# Substitutions in a helical minibinder against an Alicyclobacillus thioredoxin family protein

The starting design was a 70-residue minibinder that laid two helices against a thioredoxin family protein from Alicyclobacillus. All structures and outcomes here were computed rather than measured, and real binding may differ.

Target sequence: MFKEISDTEVLEVAAQEKNVIVFFYTPLCGTCKLARRMLEIVAATLPGLVIYTCDANFARPLLEAFEVQSVPALAYLRDGELTSLQFAFHGVDDLYARIKQFFSASERAE

Starting design: SRPRAVMRILRVVIRATPRQIRDFKAELRRAQRSGAPDAPARVARFKALIRYNEKRYPAFKRLYRRLARQ

Modelled complex:
């Protein structure tokens, strides 16, 4: 469901998997804890969803490459390319819709 | 292809890592000279960041070479 990975592993999974979602956070970030709780609810409603998690303190070169300027952040990757970043965590319904749209766009492209 | 797209990201990451190590070393020197109450914590933090990034740099380069063979 949630899988903690290193910055190198983000790039490894991006090379192996068509669709990748990465949640960037820091341990002492209150808004990151709130965002994590919302994502946990979304993941409980989507069978087979994997969200990778990565501690931004140990990912600075990757954050620079992705232009991630703040946490919490969701990074959406398709076919090894960063397709979008999300910094707004307005609620469970908004996150659910966005994540569903990400996977639906992949299916329609087939 | 996924490997080639990731290699483009890796070029940026590999270029950024030595710069960030240099920046952390400069911050370490400033913390070592500081008389502020938080200087020991800052010294420990920058040392850890330097060590971590020095370990990660060759790992990024190894991944790049592996993907280049695909």
């Amino acid at each position: 469901m949630f899988k903690e990975i290193s910055d190198t592993e983000v790039l490894e999974v991006a090379a192996q998997e068509k669709n990748v979602i990465v949640f960037f956070y820091t341990p002492l970030c209150g808004t990151c804890k709130l965002a994590r709780r919302m994502l946990e609810i979304v993941a409980a409603t989507l069978p087979g969803l994997v969200i990778y998690t990565c501690d931004a303190n140990f990912a600075r070169p990757l954050l620079e490459a992705f232009e991630v300027q703040s946490v919490p952040a969701l990074a959406y990757l398709r076919d090894g390319e960063l397709t979008s970043l999300q910094f707004a965590f307005h609620g469970v319904d908004d996150l659910y819709a966005r994540i569903k749209q990400f996977f639906s766009a992949s299916e329609r492209a087939e | 292809s996924r490997p080639r797209a990731v290699m483009r990201i890796l070029r940026v990451v590999i270029r950024a890592t030595p710069r960030q190590i240099r920046d952390f070393k400069a911050e370490l020197r400033r913390a070592q000279r500081s008389g502020a109450p938080d200087a020991p914590a800052r010294v420990a933090r920058f040392k850890a960041l330097i060590r971590y990034n020095e370990k990660r740099y060759p790992a990024f380069k190894r991944l790049y070479r592996r993907l280049a063979r695909q």

Helix 1 supplied most of the interface. At one end, binder R2 lay along target residues A15 to K18 and formed a salt bridge with target D79. Binder V6, I9, L10 and V13 covered a largely nonpolar surface that included target L11, A14, A15, P61, L62 and F66. Farther along, binder R19 and Q20 made polar contacts with target E64.

On helix 2, binder R45 sat near target R60, binder Y52 rested on target F58, and binder R56 reached target S6, D7 and T8. Binder F60, L63 and L67 followed the target helix from D7 to A15. Each mutant was built on and compared with the reference, meaning the best design up to that point.

## 1. A16→N

There was reason to expect that A16→N made binding neither stronger nor weaker. On helix 1, alanine had touched target P61. Asparagine kept that contact and added hydrogen bonds to target E64 and the P61 backbone, while binder R2 lost its hydrogen bond to the backbone of target A15. The new bonds may only have repaid the cost of taking polar groups out of water. A16 stayed.

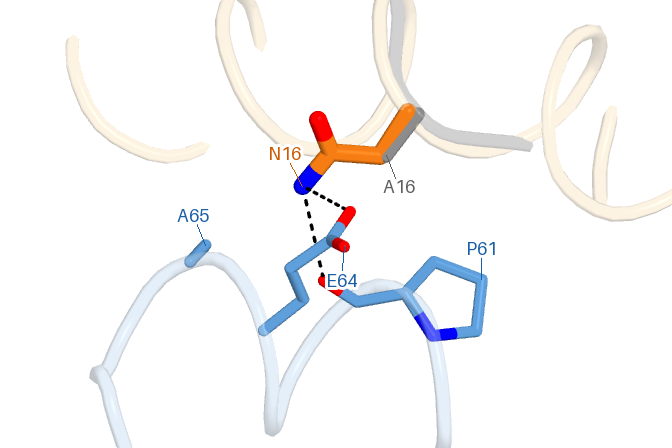
A16→N near target P61, E64 and A65, with the old side chain gray, the new one orange and target residues blue. Throughout, dashed lines are the polar contacts of just the one model drawn; the text goes by what most predictions agree on, which may be fewer bonds.

## 2. A16→D

The model suggested that A16→D left affinity where it was. Aspartate found no lasting partner on the target. Nearby, binder V13 lost touch with target L62, and binder Q20 traded its packing against target R60 for E64. The alanine's contact with target P61 therefore seemed dispensable, and the starting design remained the reference.

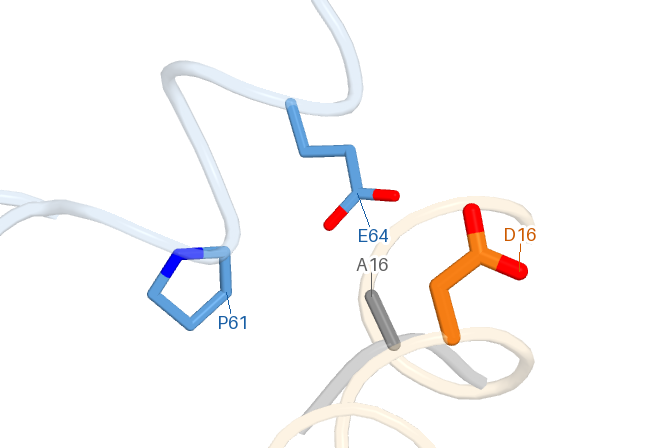
A16→D beside target P61 and E64.

## 3. R45→F + Y52→H

The predicted annotation for R45→F + Y52→H was strongly affinity-enhancing. Both positions lay on helix 2. Binder R45 had held a positive charge close to target R60; phenylalanine removed that charge and leaned against target N57. Histidine preserved the tyrosine's packing and backbone hydrogen bond with target F58 and added a hydrogen bond to target D7. Binder T17, F24 and L49 also gained contacts with target P61, R60 and N57, respectively.

Relief of charge repulsion plausibly let this end of the binder settle closer, although neither substitution was tested alone. The double mutant became the reference.

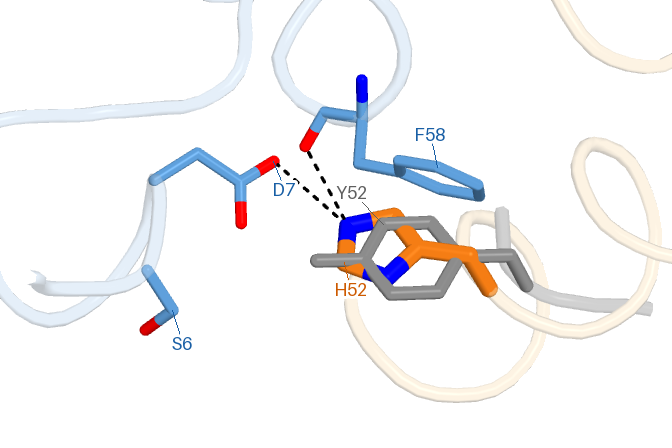
Y52→H with target S6, D7 and F58.

## 4. L10→V + A16→W

When L10→V + A16→W was introduced into the reference, predicted binding was weakened. Valine still reached target L11, and tryptophan spread from target P61 onto E64. However, binder R19 and Q20 lost their polar bonds to that glutamate, and binder L67 left target A15. The large ring may have crowded its neighbours, or the shorter valine may have covered target L11 less well. Both substitutions were dropped.

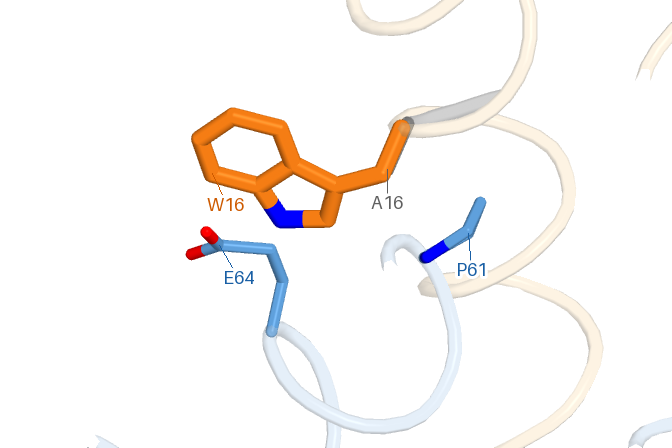
A16→W next to target P61 and E64.

## 5. R56→A

There was reason to expect that R56→A made binding stronger. In the reference, this helix 2 arginine had formed a salt bridge with target D7, whereas alanine only grazed target D7 and T8. Binder A59 now met target T8. Binder R2 gained contact with target A14 and moved its backbone hydrogen bond from target A15 to Q16.

Removing a long, flexible side chain may have allowed a closer fit that was worth more than the salt bridge. The reference now carried R45→F + Y52→H + R56→A.

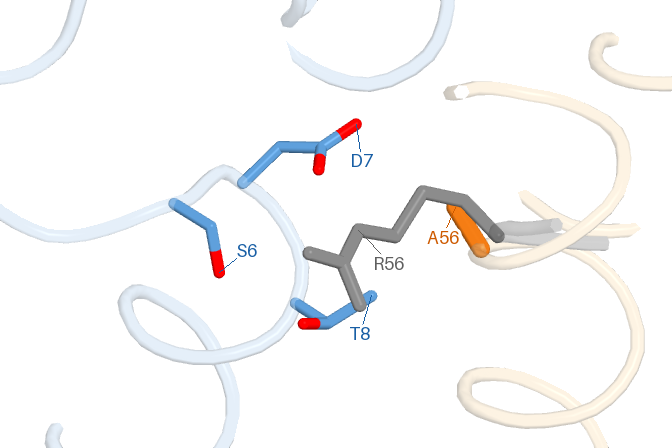
R56→A opposite target S6, D7 and T8.

## 6. V12→R

According to the model, V12→R left affinity about where it was. Like the valine on helix 1, arginine lay against target A65, and it added a hydrogen bond to that residue's backbone and a salt bridge with target E67. Competition from water and the cost of immobilising arginine could have cancelled these gains. The substitution was not kept.

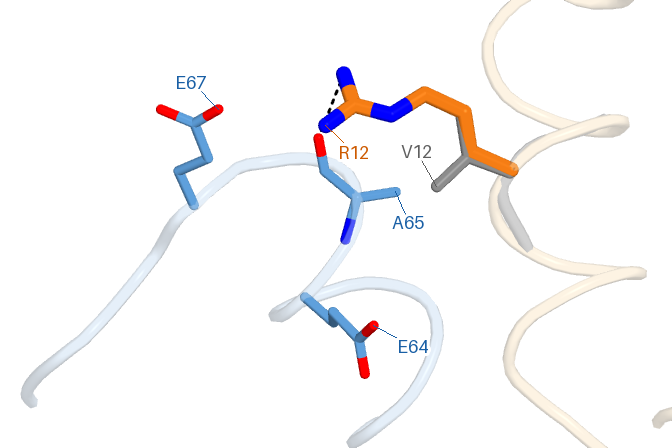
V12→R near target E64, A65 and E67.

## 7. V12→P + Q20→T

The computed annotation for V12→P + Q20→T was affinity-neutral. Proline maintained the contact with target A65. Threonine stayed against target R60 and P61 but lacked the glutamine's hydrogen bond to target E64, and binder T17 slipped off target P61. Proline usually strains a helix, and the contacts did not explain why it was tolerated here. The reference was unchanged.

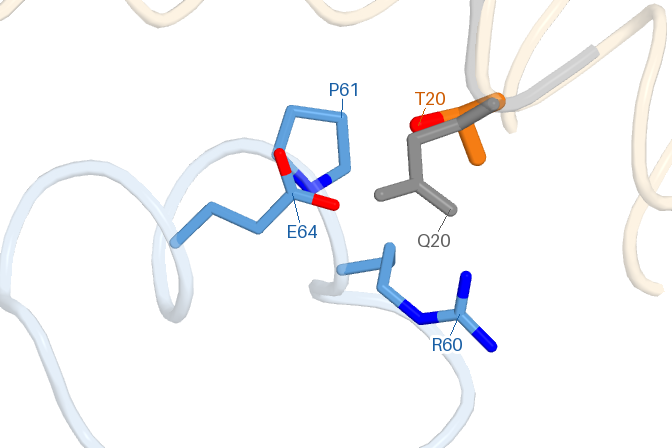
Q20→T with target R60, P61 and E64.

## 8. A59→M

When A59→M was introduced, modelled binding was left essentially unchanged. Alanine at this helix 2 position already touched target T8, and methionine found no further partner. Its extra nonpolar length apparently had little to cover, so A59 was retained.

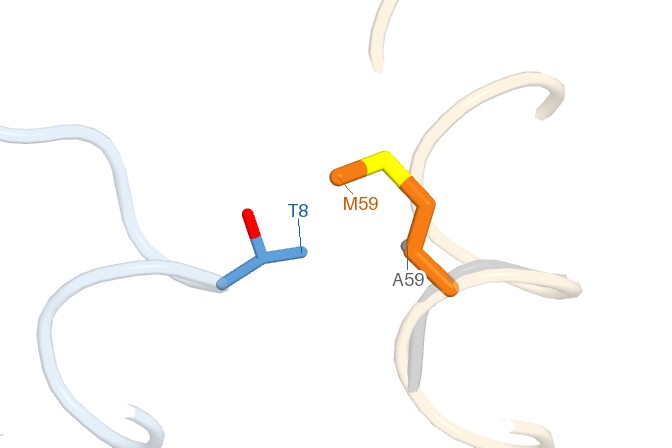
A59→M beside target T8.

## 9. V6→W

There was reason to expect that V6→W made binding much weaker. On helix 1, valine had nestled among target L11, A14, A15 and G80. Tryptophan kept the others but lost L11, and binder R2 lost its contacts with target A14 and A15 and its hydrogen bond to the backbone of target Q16. The site seemed too small for an indole ring, which probably lifted this end of the helix. V6 stayed.

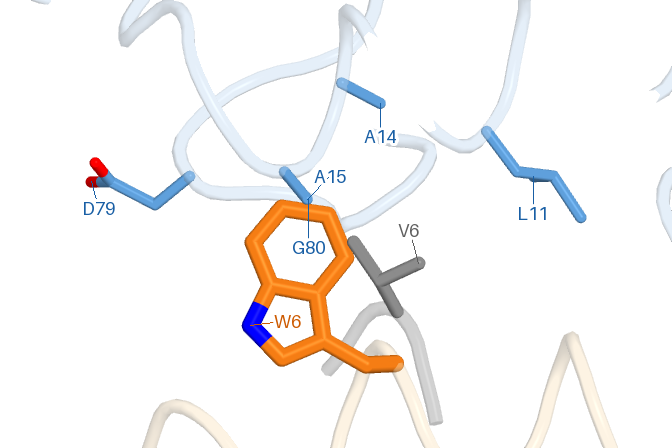
V6→W among target L11, A14, A15, D79 and G80.

## 10. V6→W + V13→G

The model suggested that V6→W + V13→G left affinity far lower than before. The binder could not be placed reliably, so no new contacts could be read. Tryptophan had already been unfavourable alone. Glycine also removed the side chain that had covered target P61 and L62 and may have loosened helix 1, but its share of the loss was unknown. The mutant was set aside.

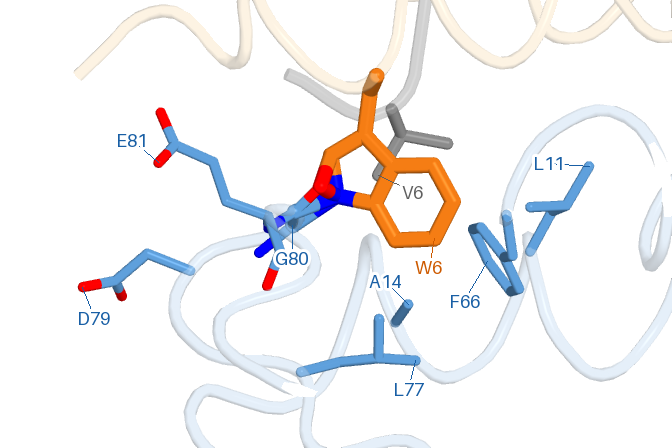
V6→W with surrounding target residues, including L11, A14, F66 and L77.

## 11. V6→Y + T17→N

For V6→Y + T17→N, the predicted annotation was strongly affinity-reducing. Tyrosine touched target A15 and G80 but gave up the valine's contacts with target L11 and A14, and binder R2 withdrew from target A14 and Q16. Asparagine met target P61 as threonine had. The resemblance to V6→W pointed to aromatic bulk at position 6 as the likelier cause, though T17→N was not tested separately. Neither was kept.

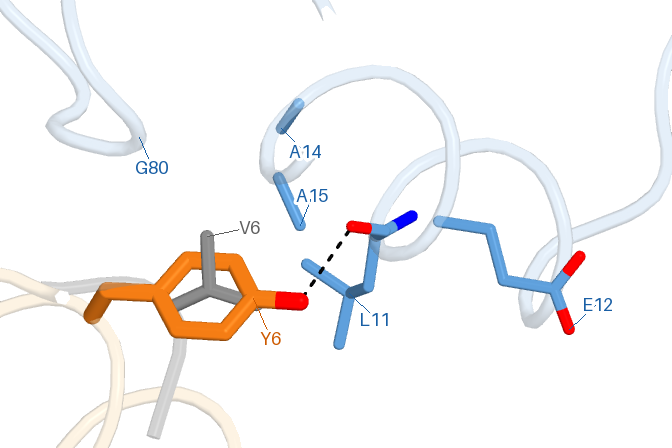
V6→Y near target L11, A14, A15 and G80.

## 12. V12→R + R19→I

With V12→R + R19→I in the reference, computed binding was essentially unchanged. Binder R12 again lay on target A65 and bonded to its backbone, this time without a salt bridge to target E67. Isoleucine made no persistent contact, and target E64 lost both its salt bridge to binder R19 and its hydrogen bond to binder Q20. Those bonds seemed to contribute little. The reference stood.

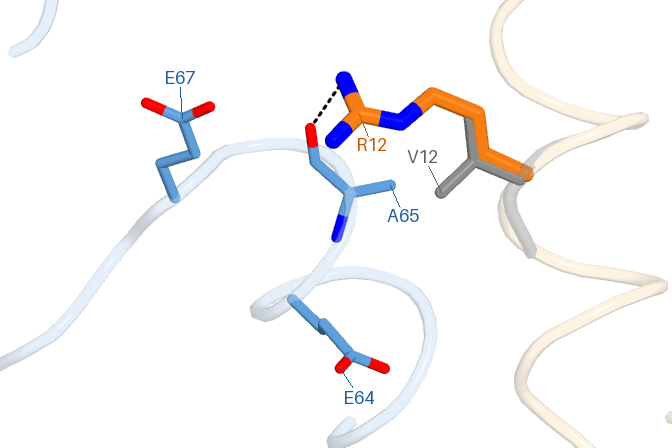
V12→R alongside target E64, A65 and E67.

## 13. V12→P + F24→D

V12→P + F24→D was expected to make binding neither stronger nor weaker. Proline again took over the contact with target A65. Farther along helix 1, aspartate replaced the phenylalanine's packing against target R60 with a salt bridge, while binder Q20 lost its hydrogen bond to target E64. Arginine offers both a nonpolar stalk and a charged tip, so the two interactions may have been of similar value. The pair was not carried forward.

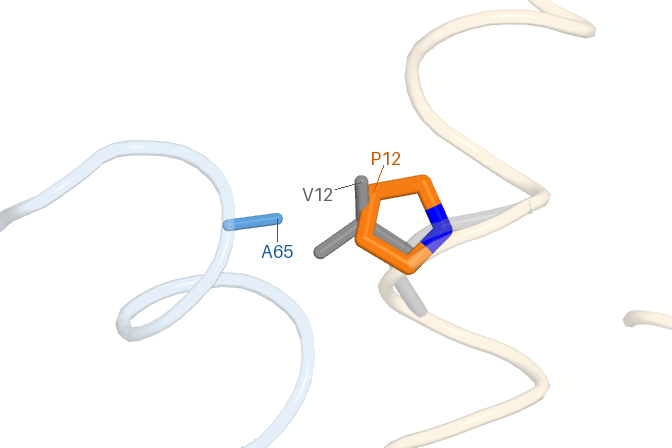
V12→P beside target A65.

## 14. R2→S + A56→L

The model suggested that R2→S + A56→L left affinity much lower than before. Serine reached only target A15 and D79, giving up the arginine's salt bridge, its backbone hydrogen bond and its contacts with target A14, Q16, E17 and K18. Leucine pressed on target T8, which binder A59 no longer touched.

The loss of the arginine's broad hold looked like the main cost, but renewed bulk at position 56 could also have mattered, given the result for R56→A. Both substitutions were discarded.

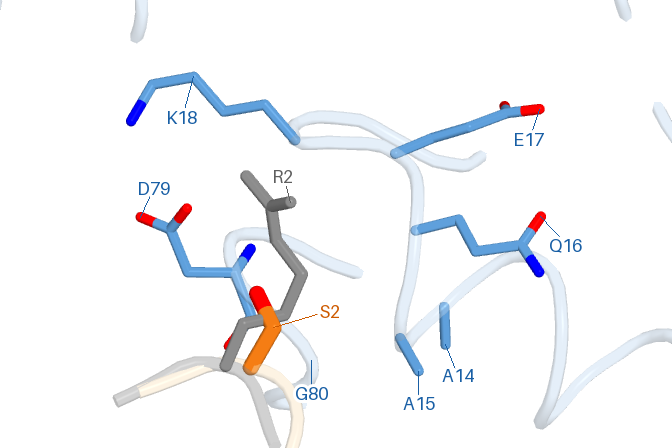
R2→S with target A14 to K18, D79 and G80.

## 15. V13→R

The computed annotation for V13→R was strongly affinity-reducing. Valine had rested on target P61 and L62, and with arginine the model gave no dependable arrangement of the complex. A long, charged side chain probably could not be accommodated on this nonpolar patch, although there were no reliable contacts to confirm it. V13 stayed.

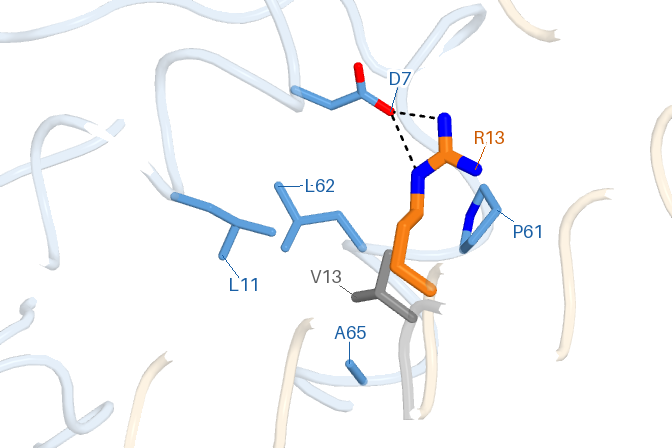
V13→R with target D7, L11, P61, L62 and A65.

## 16. V12→I + Q20→T

When V12→I + Q20→T was introduced, predicted binding stayed essentially the same. Isoleucine met target A65 just as valine had. Threonine again kept target R60 and P61 while forgoing the hydrogen bond to target E64. This agreed with mutant 7 and suggested that both positions were permissive. The reference was retained.

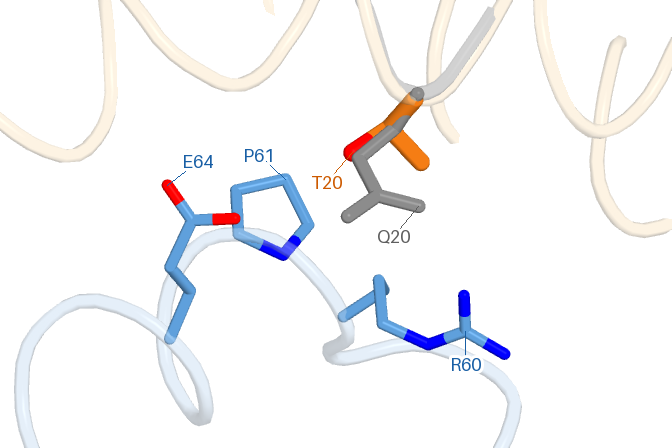
Q20→T near target R60, P61 and E64.

## 17. A5→Q

There was reason to expect that A5→Q neither strengthened nor weakened binding. Near the start of helix 1, glutamine touched target G80 and E81 as alanine had, while binder R8 lost its salt bridge with target E81. That ion pair was perhaps too exposed to count for much. The substitution was not adopted.

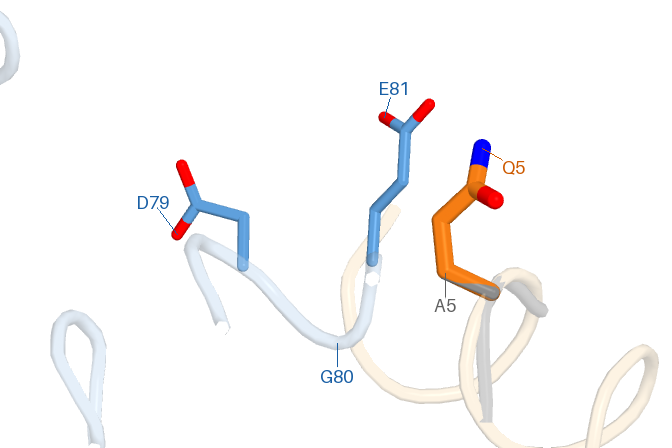
A5→Q beside target D79, G80 and E81.

## Final design and what the target wants

The best design was mutant 5, carrying R45→F + Y52→H + R56→A. Its predicted binding was far better than that of the starting design, and its interface was modelled with confidence.

Final sequence: SRPRAVMRILRVVIRATPRQIRDFKAELRRAQRSGAPDAPARVAFFKALIRHNEKAYPAFKRLYRRLARQ

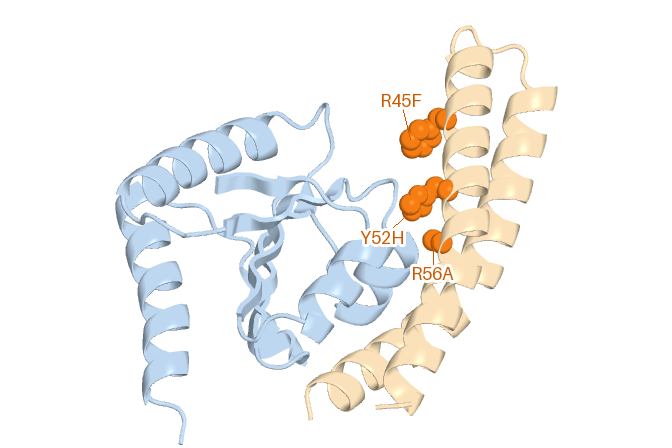
The final complex, with the target pale blue, the binder pale orange and the side chains changed by R45→F + Y52→H + R56→A as orange spheres.

On helix 1, the predictions favoured compact nonpolar side chains at the core of the interface: binder V6 among target L11, A14, A15 and G80, and binder V13 on target P61 and L62. They also appeared to favour arginine at position 2, long enough to lie along target A14 to K18 and pair with target D79, although it was never changed alone. Binder I9, F60 and L63 helped cover target L11 but were not varied.

On helix 2, the predictions favoured the combination of an uncharged F45 against target N57 and an H52 that linked target D7 and F58, followed by a small residue at position 56 facing target D7 and T8.

They argued against large aromatics at binder position 6, arginine at 13 or 56, the pairing of L10→V with A16→W, and probably positive charge near target R60. Binder positions 5, 12, 19, 20, 24 and 59 accepted the substitutions tried, and polar bonds around target E64, E67 and E81 could come or go with little predicted effect. Overall, the model seemed to reward a close fit on the target's nonpolar surface more than extra polar bonds at its edge.